# Substitutions in a minibinder against a histidine kinase/HSP90-like ATPase domain

The binder covers a mostly helical surface, part hydrophobic and part charged, on a histidine kinase/HSP90-like ATPase domain-containing protein from Clostridiales bacterium.

Target sequence: MKNRSEIRMPAGAGNILPLRLFFSGMATRAGLDVDDIEDVKAAVSEACVLLMAGAGGGELRITVESGDGLWAECAVEGYEEETFDADAAGMSRIILEALADEADFFDRDGKTERLSFKFRTRV

Starting design, a three-helix minibinder of 73 residues: MKKLSKEERKILKKLFRGARSGKYDALMDILDEYEEEAEDDDDEDSKSLKKLIKKFKKYIKNNFPKRLELYAV

Here is the predicted structure of the unmutated complex.
Amino acid sequence: MKNRSEIRMPAGAGNILPLRLFFSGMATRAGLDVDDIEDVKAAVSEACVLLMAGAGGGELRITVESGDGLWAECAVEGYEEETFDADAAGMSRIILEALADEADFFDRDGKTERLSFKFRTRV
Amino acid sequence: MKKLSKEERKILKKLFRGARSGKYDALMDILDEYEEEAEDDDDEDSKSLKKLIKKFKKYIKNNFPKRLELYAV
């Protein structure tokens, strides 16, 4: 049985900490161990950084499902395009791929606008 | 971009779990150790790992401590 939550908030660095706290709670509820919970928190931070890269203003839309591990989809919408460090964004993507059991990225014009990741339980 | 191998994922997880300590020298020691091990092999997996390690050394040098401190909470 899946538990689905949706969050919308302004796309800004100040909202990363609240999201980390929310995902920590959701990961705990999903039965992830302590080390995996910390990996979820790091993945959330990198997801926010990746989505906000090149995005002036805008809104983050986040969907989280728990029940068979933890799955999330994160998107940025309604932003003004800005220049950004493509190498740093590329590293955020690699970090997400390393931490999560699954990660998928959806780009437009070289900018990631949406991503998803999954953390499975360790049993 | 290529998906990370199982070994690459294992190394990177160790690195970024270690980054929670906020200790630059420890992170660089981890990367140096793996770089030395990769230099002893000539196969394609070792070359790919070496290239990845160099990218992460540059990333840490350019982004420590500000960005990596995001993992400290």

Every structure and every effect on binding here is computed, not measured. Each trial starts from the best design so far and is compared with it. Target residues are always marked as such; all others are the binder's.

## Trial 1: R9K+F16V+D25K+A72Q

Q: In helix 1, R9 forms a salt bridge with target D101 and hydrogen-bonds to the backbone of target E97 and A100, while F16 touches target I95. D25 (helix 2) and A72 (tail) lack steady target contacts. With R9K+F16V+D25K+A72Q, is predicted binding tightened or loosened?

A: Tightened, by the look of it, and all four are kept. K9 rests on target A98, V16 meets target I95 and L99, and L12 gains target M91, I94 and I95. The smaller valine may let helix 1 settle closer, but no substitution is isolated.

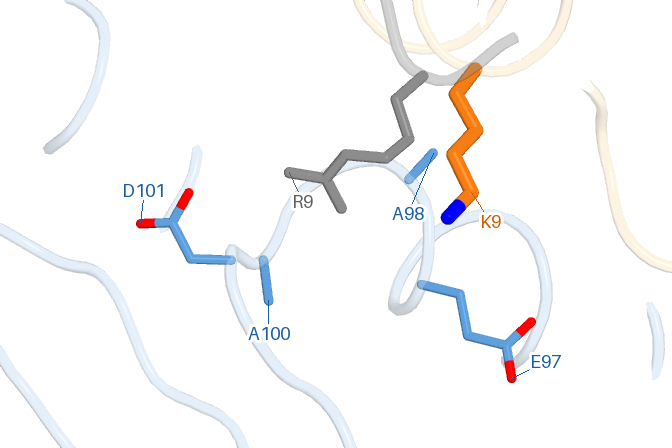
R9K near target E97, A98, A100 and D101, with the old side chain gray, the new one orange and target residues blue. The close-ups each come from a single predicted structure, whose polar contacts are dashed; the text counts only contacts that most of the models share.

## Trial 2: L12I

Q: L12, in helix 1, lies against target M91, I94, I95 and A98. Assume L12I is introduced. Is binding predicted to drop?

A: No, it is predicted to rise, and I12 is kept. It touches only target I95 and A98, while L4 regains target E97 and A98 and Y59 loses its hydrogen bonds to the target. Isoleucine branches nearer the backbone, a shape that may suit this hydrophobic patch.

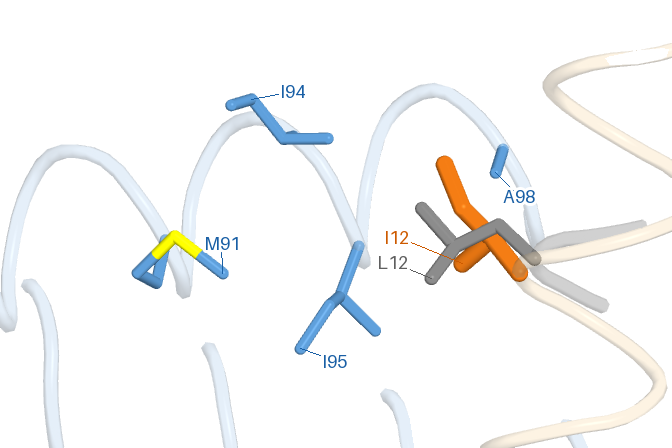
L12I beside target M91, I94, I95 and A98.

## Trial 3: K14R

Q: K14, in helix 1, has no steady target contact. Which tag fits the prediction for K14R: better, worse or tie?

A: Tie, so K14 stays. Arginine keeps the charge and likewise finds no partner.

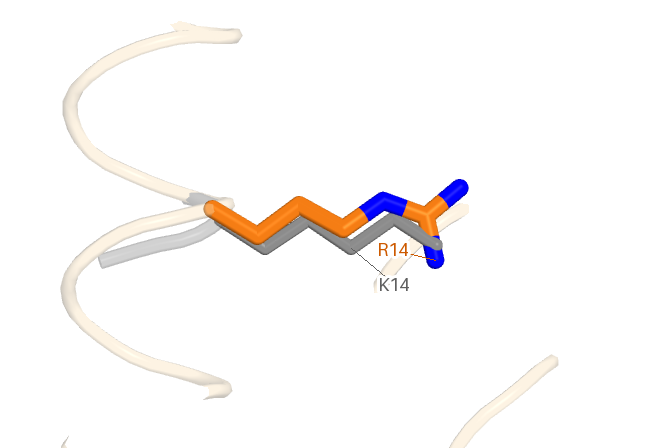
K14R, with no target residue near enough to draw.

## Trial 4: N62K

Q: N62, in helix 3, makes no lasting target contact. Does N62K enhance predicted binding?

A: No, it is essentially unaltered, and N62 stays. The lysine only grazes target D87, probably too lightly for the opposite charges to matter.

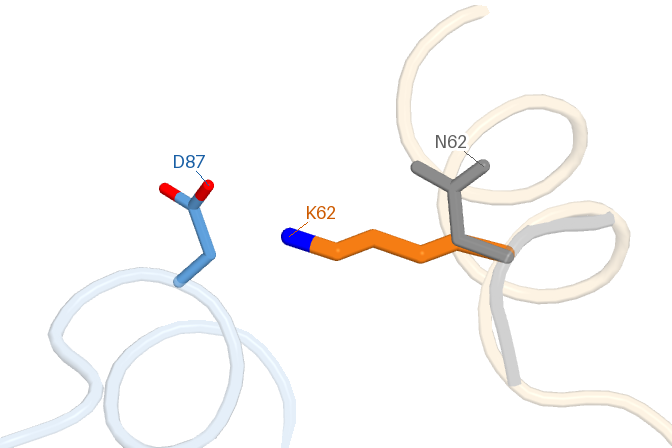
N62K near target D87.

## Trial 5: Y71N

Q: Y71, in helix 3, rests against target A42 and E46 and hydrogen-bonds to the latter. With Y71N, is modelled binding tightened or loosened?

A: Loosened, it seems, so Y71 stays. Asparagine hydrogen-bonds to target R20 and S45 instead, which apparently cannot replace the ring's packing and its reach to target E46.

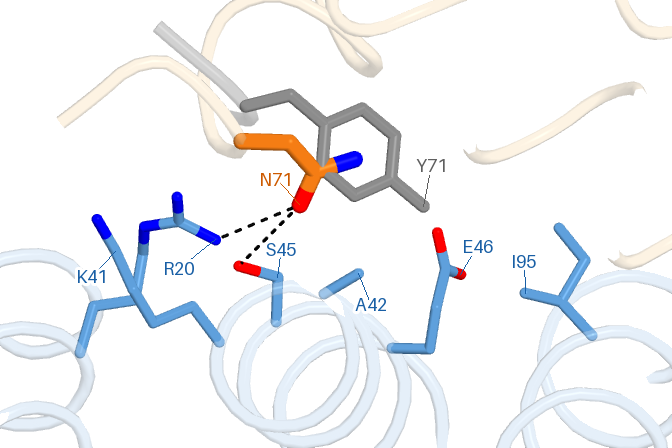
Y71N among target R20, A42, S45 and E46.

## Trial 6: D42G+N62K+V73Q

Q: D42 (loop) and N62 lack steady target contacts. The terminal V73 touches target L17 and forms backbone hydrogen bonds to target R20 and K41. Assuming D42G+N62K+V73Q, is binding predicted to drop?

A: No, it is predicted to stay level, and none is kept. G42 stays clear, K62 brushes target D87, and Q73 retains target L17 and R20, so the interface changes little.

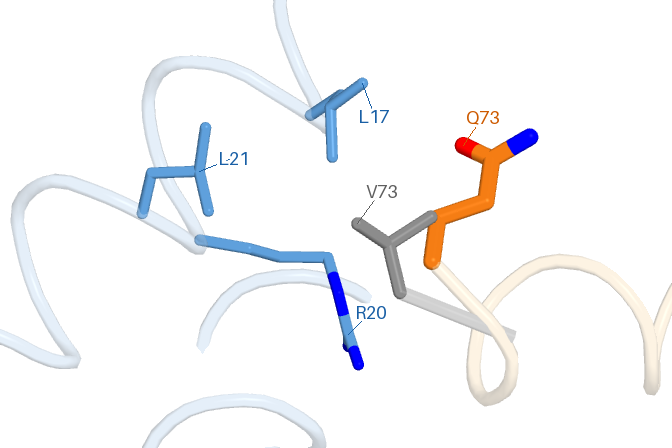
V73Q beside target L17, R20 and L21.

## Trial 7: L4I+I12L+L70T

Q: L4, in the opening loop, touches target I94, E97 and A98, and I12 touches target I95 and A98. The backbone of L70 (helix 3) hydrogen-bonds to target R20 and S45. Is the prediction for L4I+I12L+L70T better, worse or a tie?

A: Far worse, and all are discarded. I4 keeps only target A98, L12 adds target I94, and T70 trades target S45 for target I16. Undoing trial 2 probably contributes, and branching at position 70 may strain the helix.

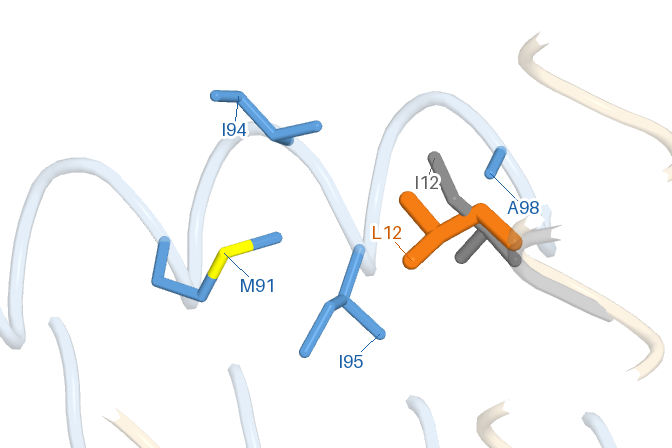
I12L beside target M91, I94, I95 and A98.

## Trial 8: E39A+E69R+V73Q

Q: E39 (helix 2) and E69 (helix 3) have no steady target partners, while V73 meets target L17, R20 and K41. Does E39A+E69R+V73Q enhance computed binding?

A: No, it is about the same, and none is kept. A39 and R69 find no partners, and Q73 only skims valine's, suggesting that the last residue contributes little.

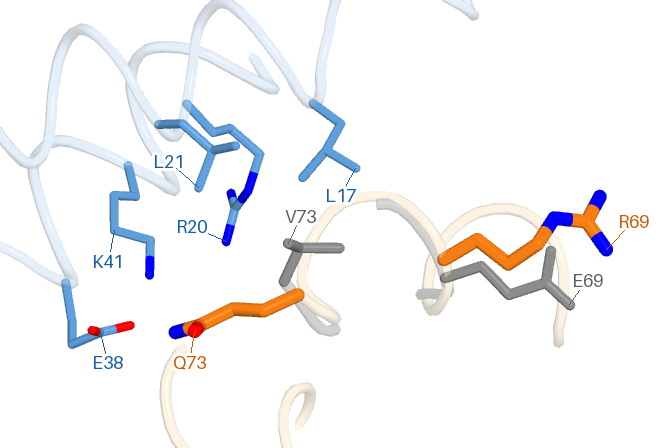
V73Q and E69R with target L17, R20, L21, E38 and K41.

## Trial 9: K9M+V16T+F56L+L70P

Q: K9 touches target A98, V16 target L99, and F56 (helix 3) target M91, I94 and I95. L70's backbone bonds to target R20 and S45. With K9M+V16T+F56L+L70P, is predicted binding tightened or loosened?

A: Greatly loosened, and the set is rejected. The binder cannot be placed reliably, so contacts offer no explanation. Proline may disrupt helix 3, while threonine and leucine may weaken hydrophobic packing.

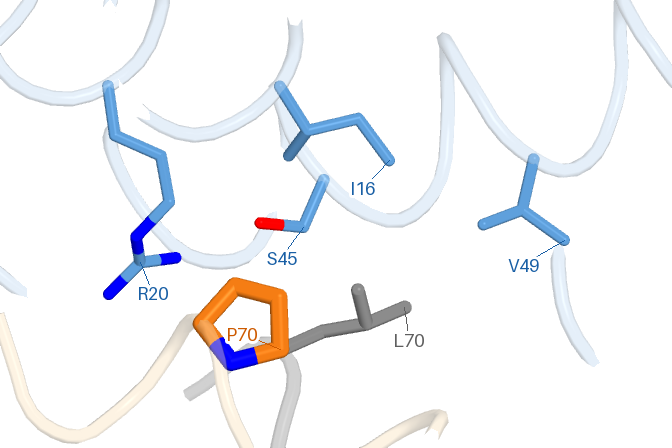
L70P near target I16, R20, S45 and V49.

## Trial 10: M1S+K47R+Y59F

Q: The terminal M1 and K47 (helix 3) lack steady target contacts, while Y59 (helix 3) leans on target A88 and M91. Assume M1S+K47R+Y59F is introduced. Is binding predicted to drop?

A: No, it is predicted to rise, and all three carry forward. F59 touches target M91, S1 and R47 stay clear, and R67 gains target V49. Shedding a hydroxyl with no target partner may help, though the credit cannot be divided.

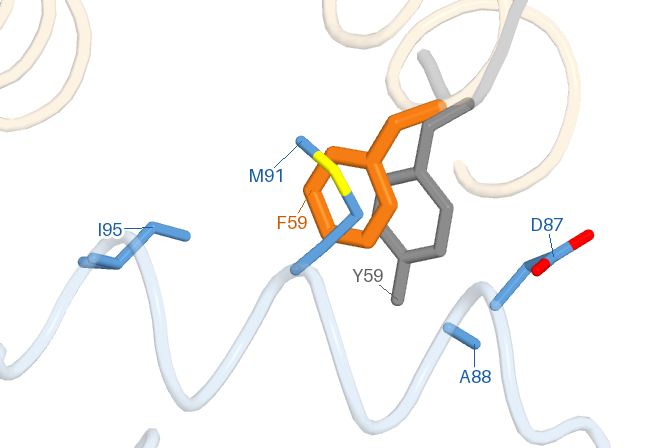
Y59F beside target D87, A88, M91 and I95.

## Trial 11: R17Y+R20H+Y71M

Q: In helix 1, R17 and R20 form salt bridges with target D39 and E38, respectively. Y71 engages target A42 and E46. Which predicted tag suits R17Y+R20H+Y71M: better, worse or tie?

A: Worse, by a wide margin, so none is kept. Y17 hydrogen-bonds to target E38 and D39, H20 scarcely reaches target A42, and M71 rests on target S45. Losing positive charge beside acidic residues probably compounds the loss of Y71.

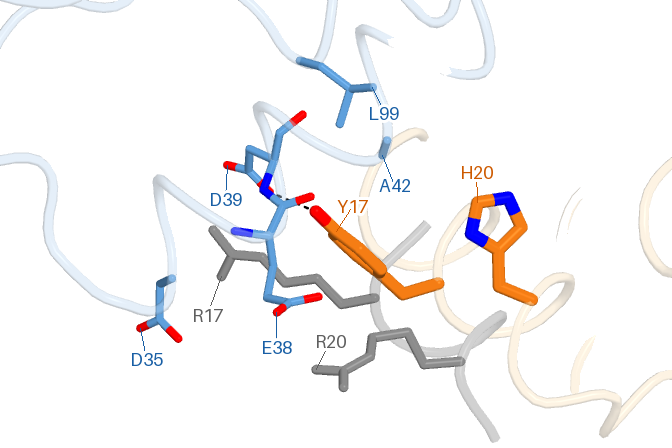
R17Y and R20H facing target D35, E38, D39 and A42.

## Trial 12: L4Q+L52I+R67M+Y71W

Q: L4 covers target I94, E97 and A98. In helix 3, L52 grazes target I94, Y71 engages target A42 and E46, and R67 salt-bridges to target E46, touches target V49 and hydrogen-bonds to target S92. Does L4Q+L52I+R67M+Y71W enhance predicted binding?

A: No, it reduces it sharply and is discarded. Q4 bonds to the target's backbone, I52 changes little, and W71 reaches target E46 and I95. M67 holds no steady contact, one plausible cause among several.

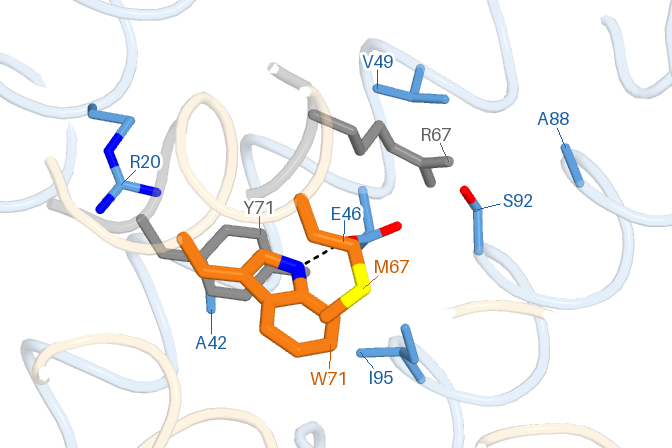
Y71W and R67M near target A42, E46, V49, S92 and I95.

## Trial 13: R67Q

Q: R67 contacts target E46, V49 and S92. With R67Q alone, is modelled binding tightened or loosened?

A: Loosened, apparently, so it is not adopted. The shorter, neutral glutamine hardly reaches target E46 and V49, suggesting that this position needs a firm hold there.

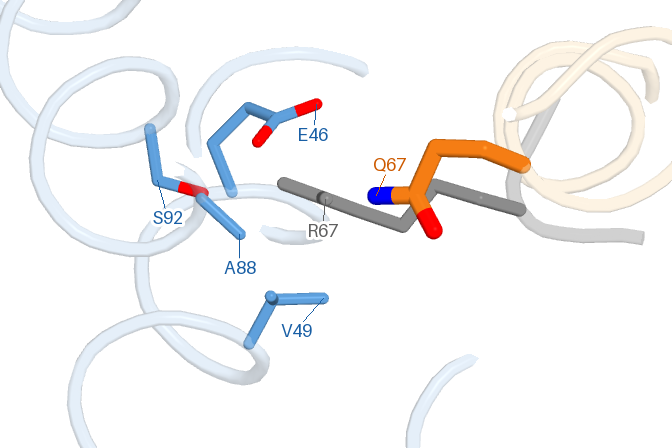
R67Q beside target E46, V49, A88 and S92.

## Trial 14: R67W+L68M

Q: R67 has those same partners, while its helix neighbour L68 has no steady one. Assume R67W+L68M is introduced. Is binding predicted to drop?

A: No, it is predicted to rise, and both are kept. W67 hydrogen-bonds to target E46 and lies against target I95, while M68 stays clear. The indole's donor and broad hydrophobic face may outweigh the lost charge, although L68M could contribute.

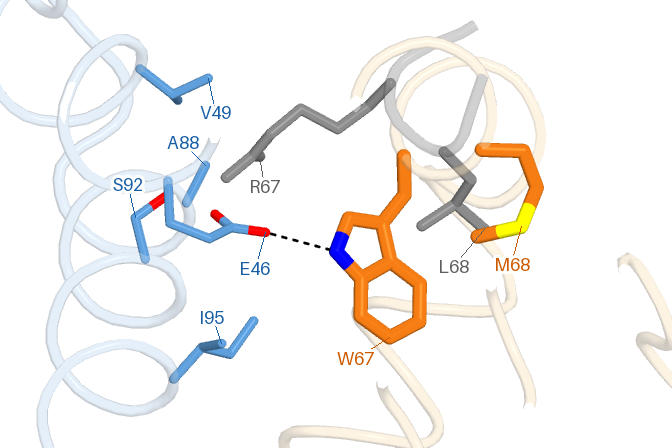
R67W and L68M with target E46, V49, S92 and I95.

## Trial 15: S1Y+K13I+R17Y+K55Y

Q: S1 lacks a steady contact, and K13 (helix 1) touches target L99 near the like-charged target R122. R17 pairs with target D39, and K55 (helix 3) brushes target M91. Is the prediction for S1Y+K13I+R17Y+K55Y better, worse or a tie?

A: Far worse, and none is kept. No trustworthy arrangement emerges to explain it. As in trial 11, removing positive charge near the acidic patch may hurt.

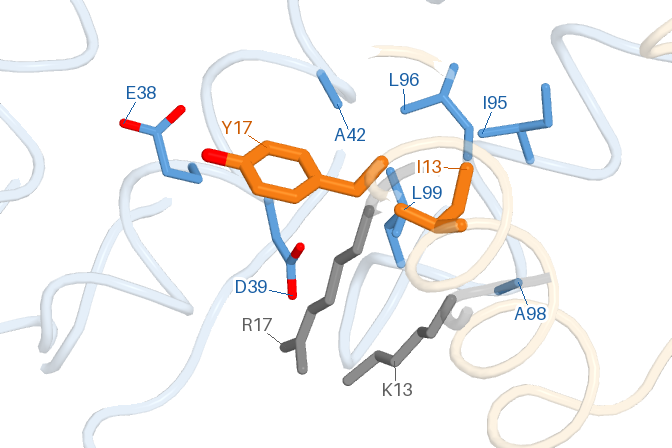
K13I and R17Y, laid onto the earlier design's pose, near target E38, D39 and L99.

## Trial 16: V73Q

Q: V73 touches target L17 and L21, with backbone bonds to target R20 and K41. Does V73Q alone enhance computed binding?

A: No, it is about unchanged, and V73 stays. Q73 merely skims target L17 and R20, again suggesting a tolerant terminus.

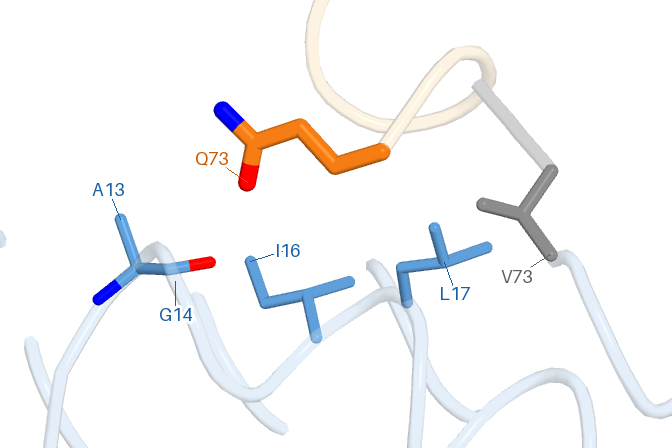
V73Q, with the old binder laid onto the new pose, near target A13, G14, I16 and L17.

## Trial 17: L31I

Q: L31, in helix 2, makes no steady target contact. With L31I, is predicted binding tightened or loosened?

A: Tightened, by the look of it, and I31 is kept, though it has no target partner either. I12 gains target I94, V16 gains target I95, and K13 salt-bridges to target D39, while F56 loses target I95. Repacking within the binder may shift helix 1.

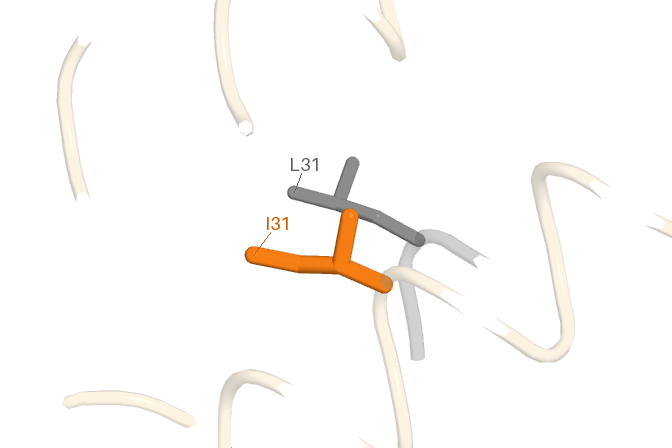
L31I, with no target residue close enough to show.

## Trial 18: K6Q+K10P+W67R

Q: K6 and K10, in helix 1, lack steady target contacts, while W67 engages target E46 and I95. Assuming K6Q+K10P+W67R, is binding predicted to drop?

A: Yes, it is predicted to drop, and the set is rejected. R67 regains target E46 and S92, but I12 loses target I94 and I95, and K13 loses target L99. Proline may distort helix 1, and removing tryptophan may add to the cost.

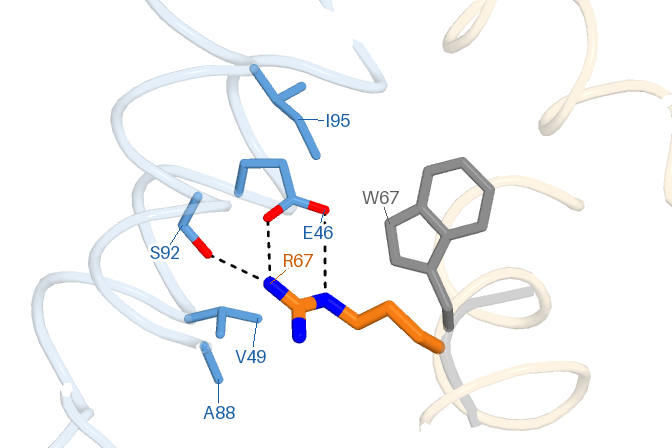
W67R beside target E46, V49, S92 and I95.

## The final design

The best design overall comes from trial 17 and carries M1S+R9K+L12I+F16V+D25K+L31I+K47R+Y59F+R67W+L68M+A72Q. It is predicted to bind far better than the start, with a confidently modelled interface.

Final sequence: SKKLSKEEKKIIKKLVRGARSGKYKALMDIIDEYEEEAEDDDDEDSRSLKKLIKKFKKFIKNNFPKWMELYQV

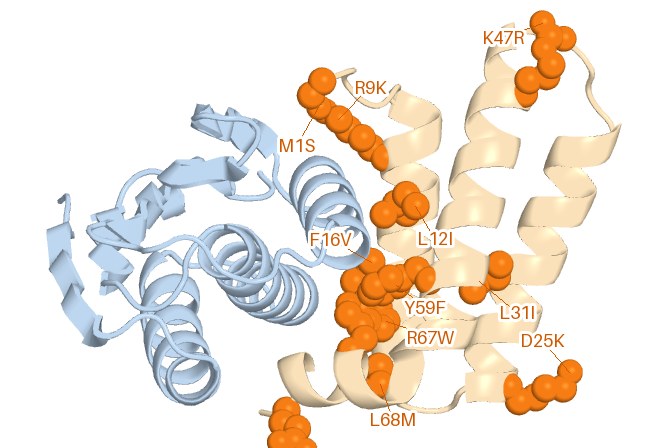
The final complex, with the target pale blue, the binder pale orange and side chains that differ from the start as orange spheres.

## What this target wants

The predictions favor hydrophobic side chains over target M91, I94, I95, A98 and L99, supplied by L4, I12, V16, F56 and F59. Shape seems to matter: isoleucine outperforms leucine at position 12, and even at position 31, outside the interface.

They favor positive K13, R17 and R20 opposite the acidic target D35, D36, E38 and D39, although that evidence comes only from combined substitutions.

Around target E46, they favor large side chains that both pack and donate a hydrogen bond: tyrosine at 71 and tryptophan at 67, where arginine appears to be the runner-up. The backbone of residues 70 to 73 adds bonds to target R20, K41 and S45.

The predictions disfavor short amides at 67 or 71 and, less certainly, prolines in helices or lost charge opposite the acidic patch. The substitutions tried at positions 14, 39, 42, 62, 69 and 73 make little predicted difference.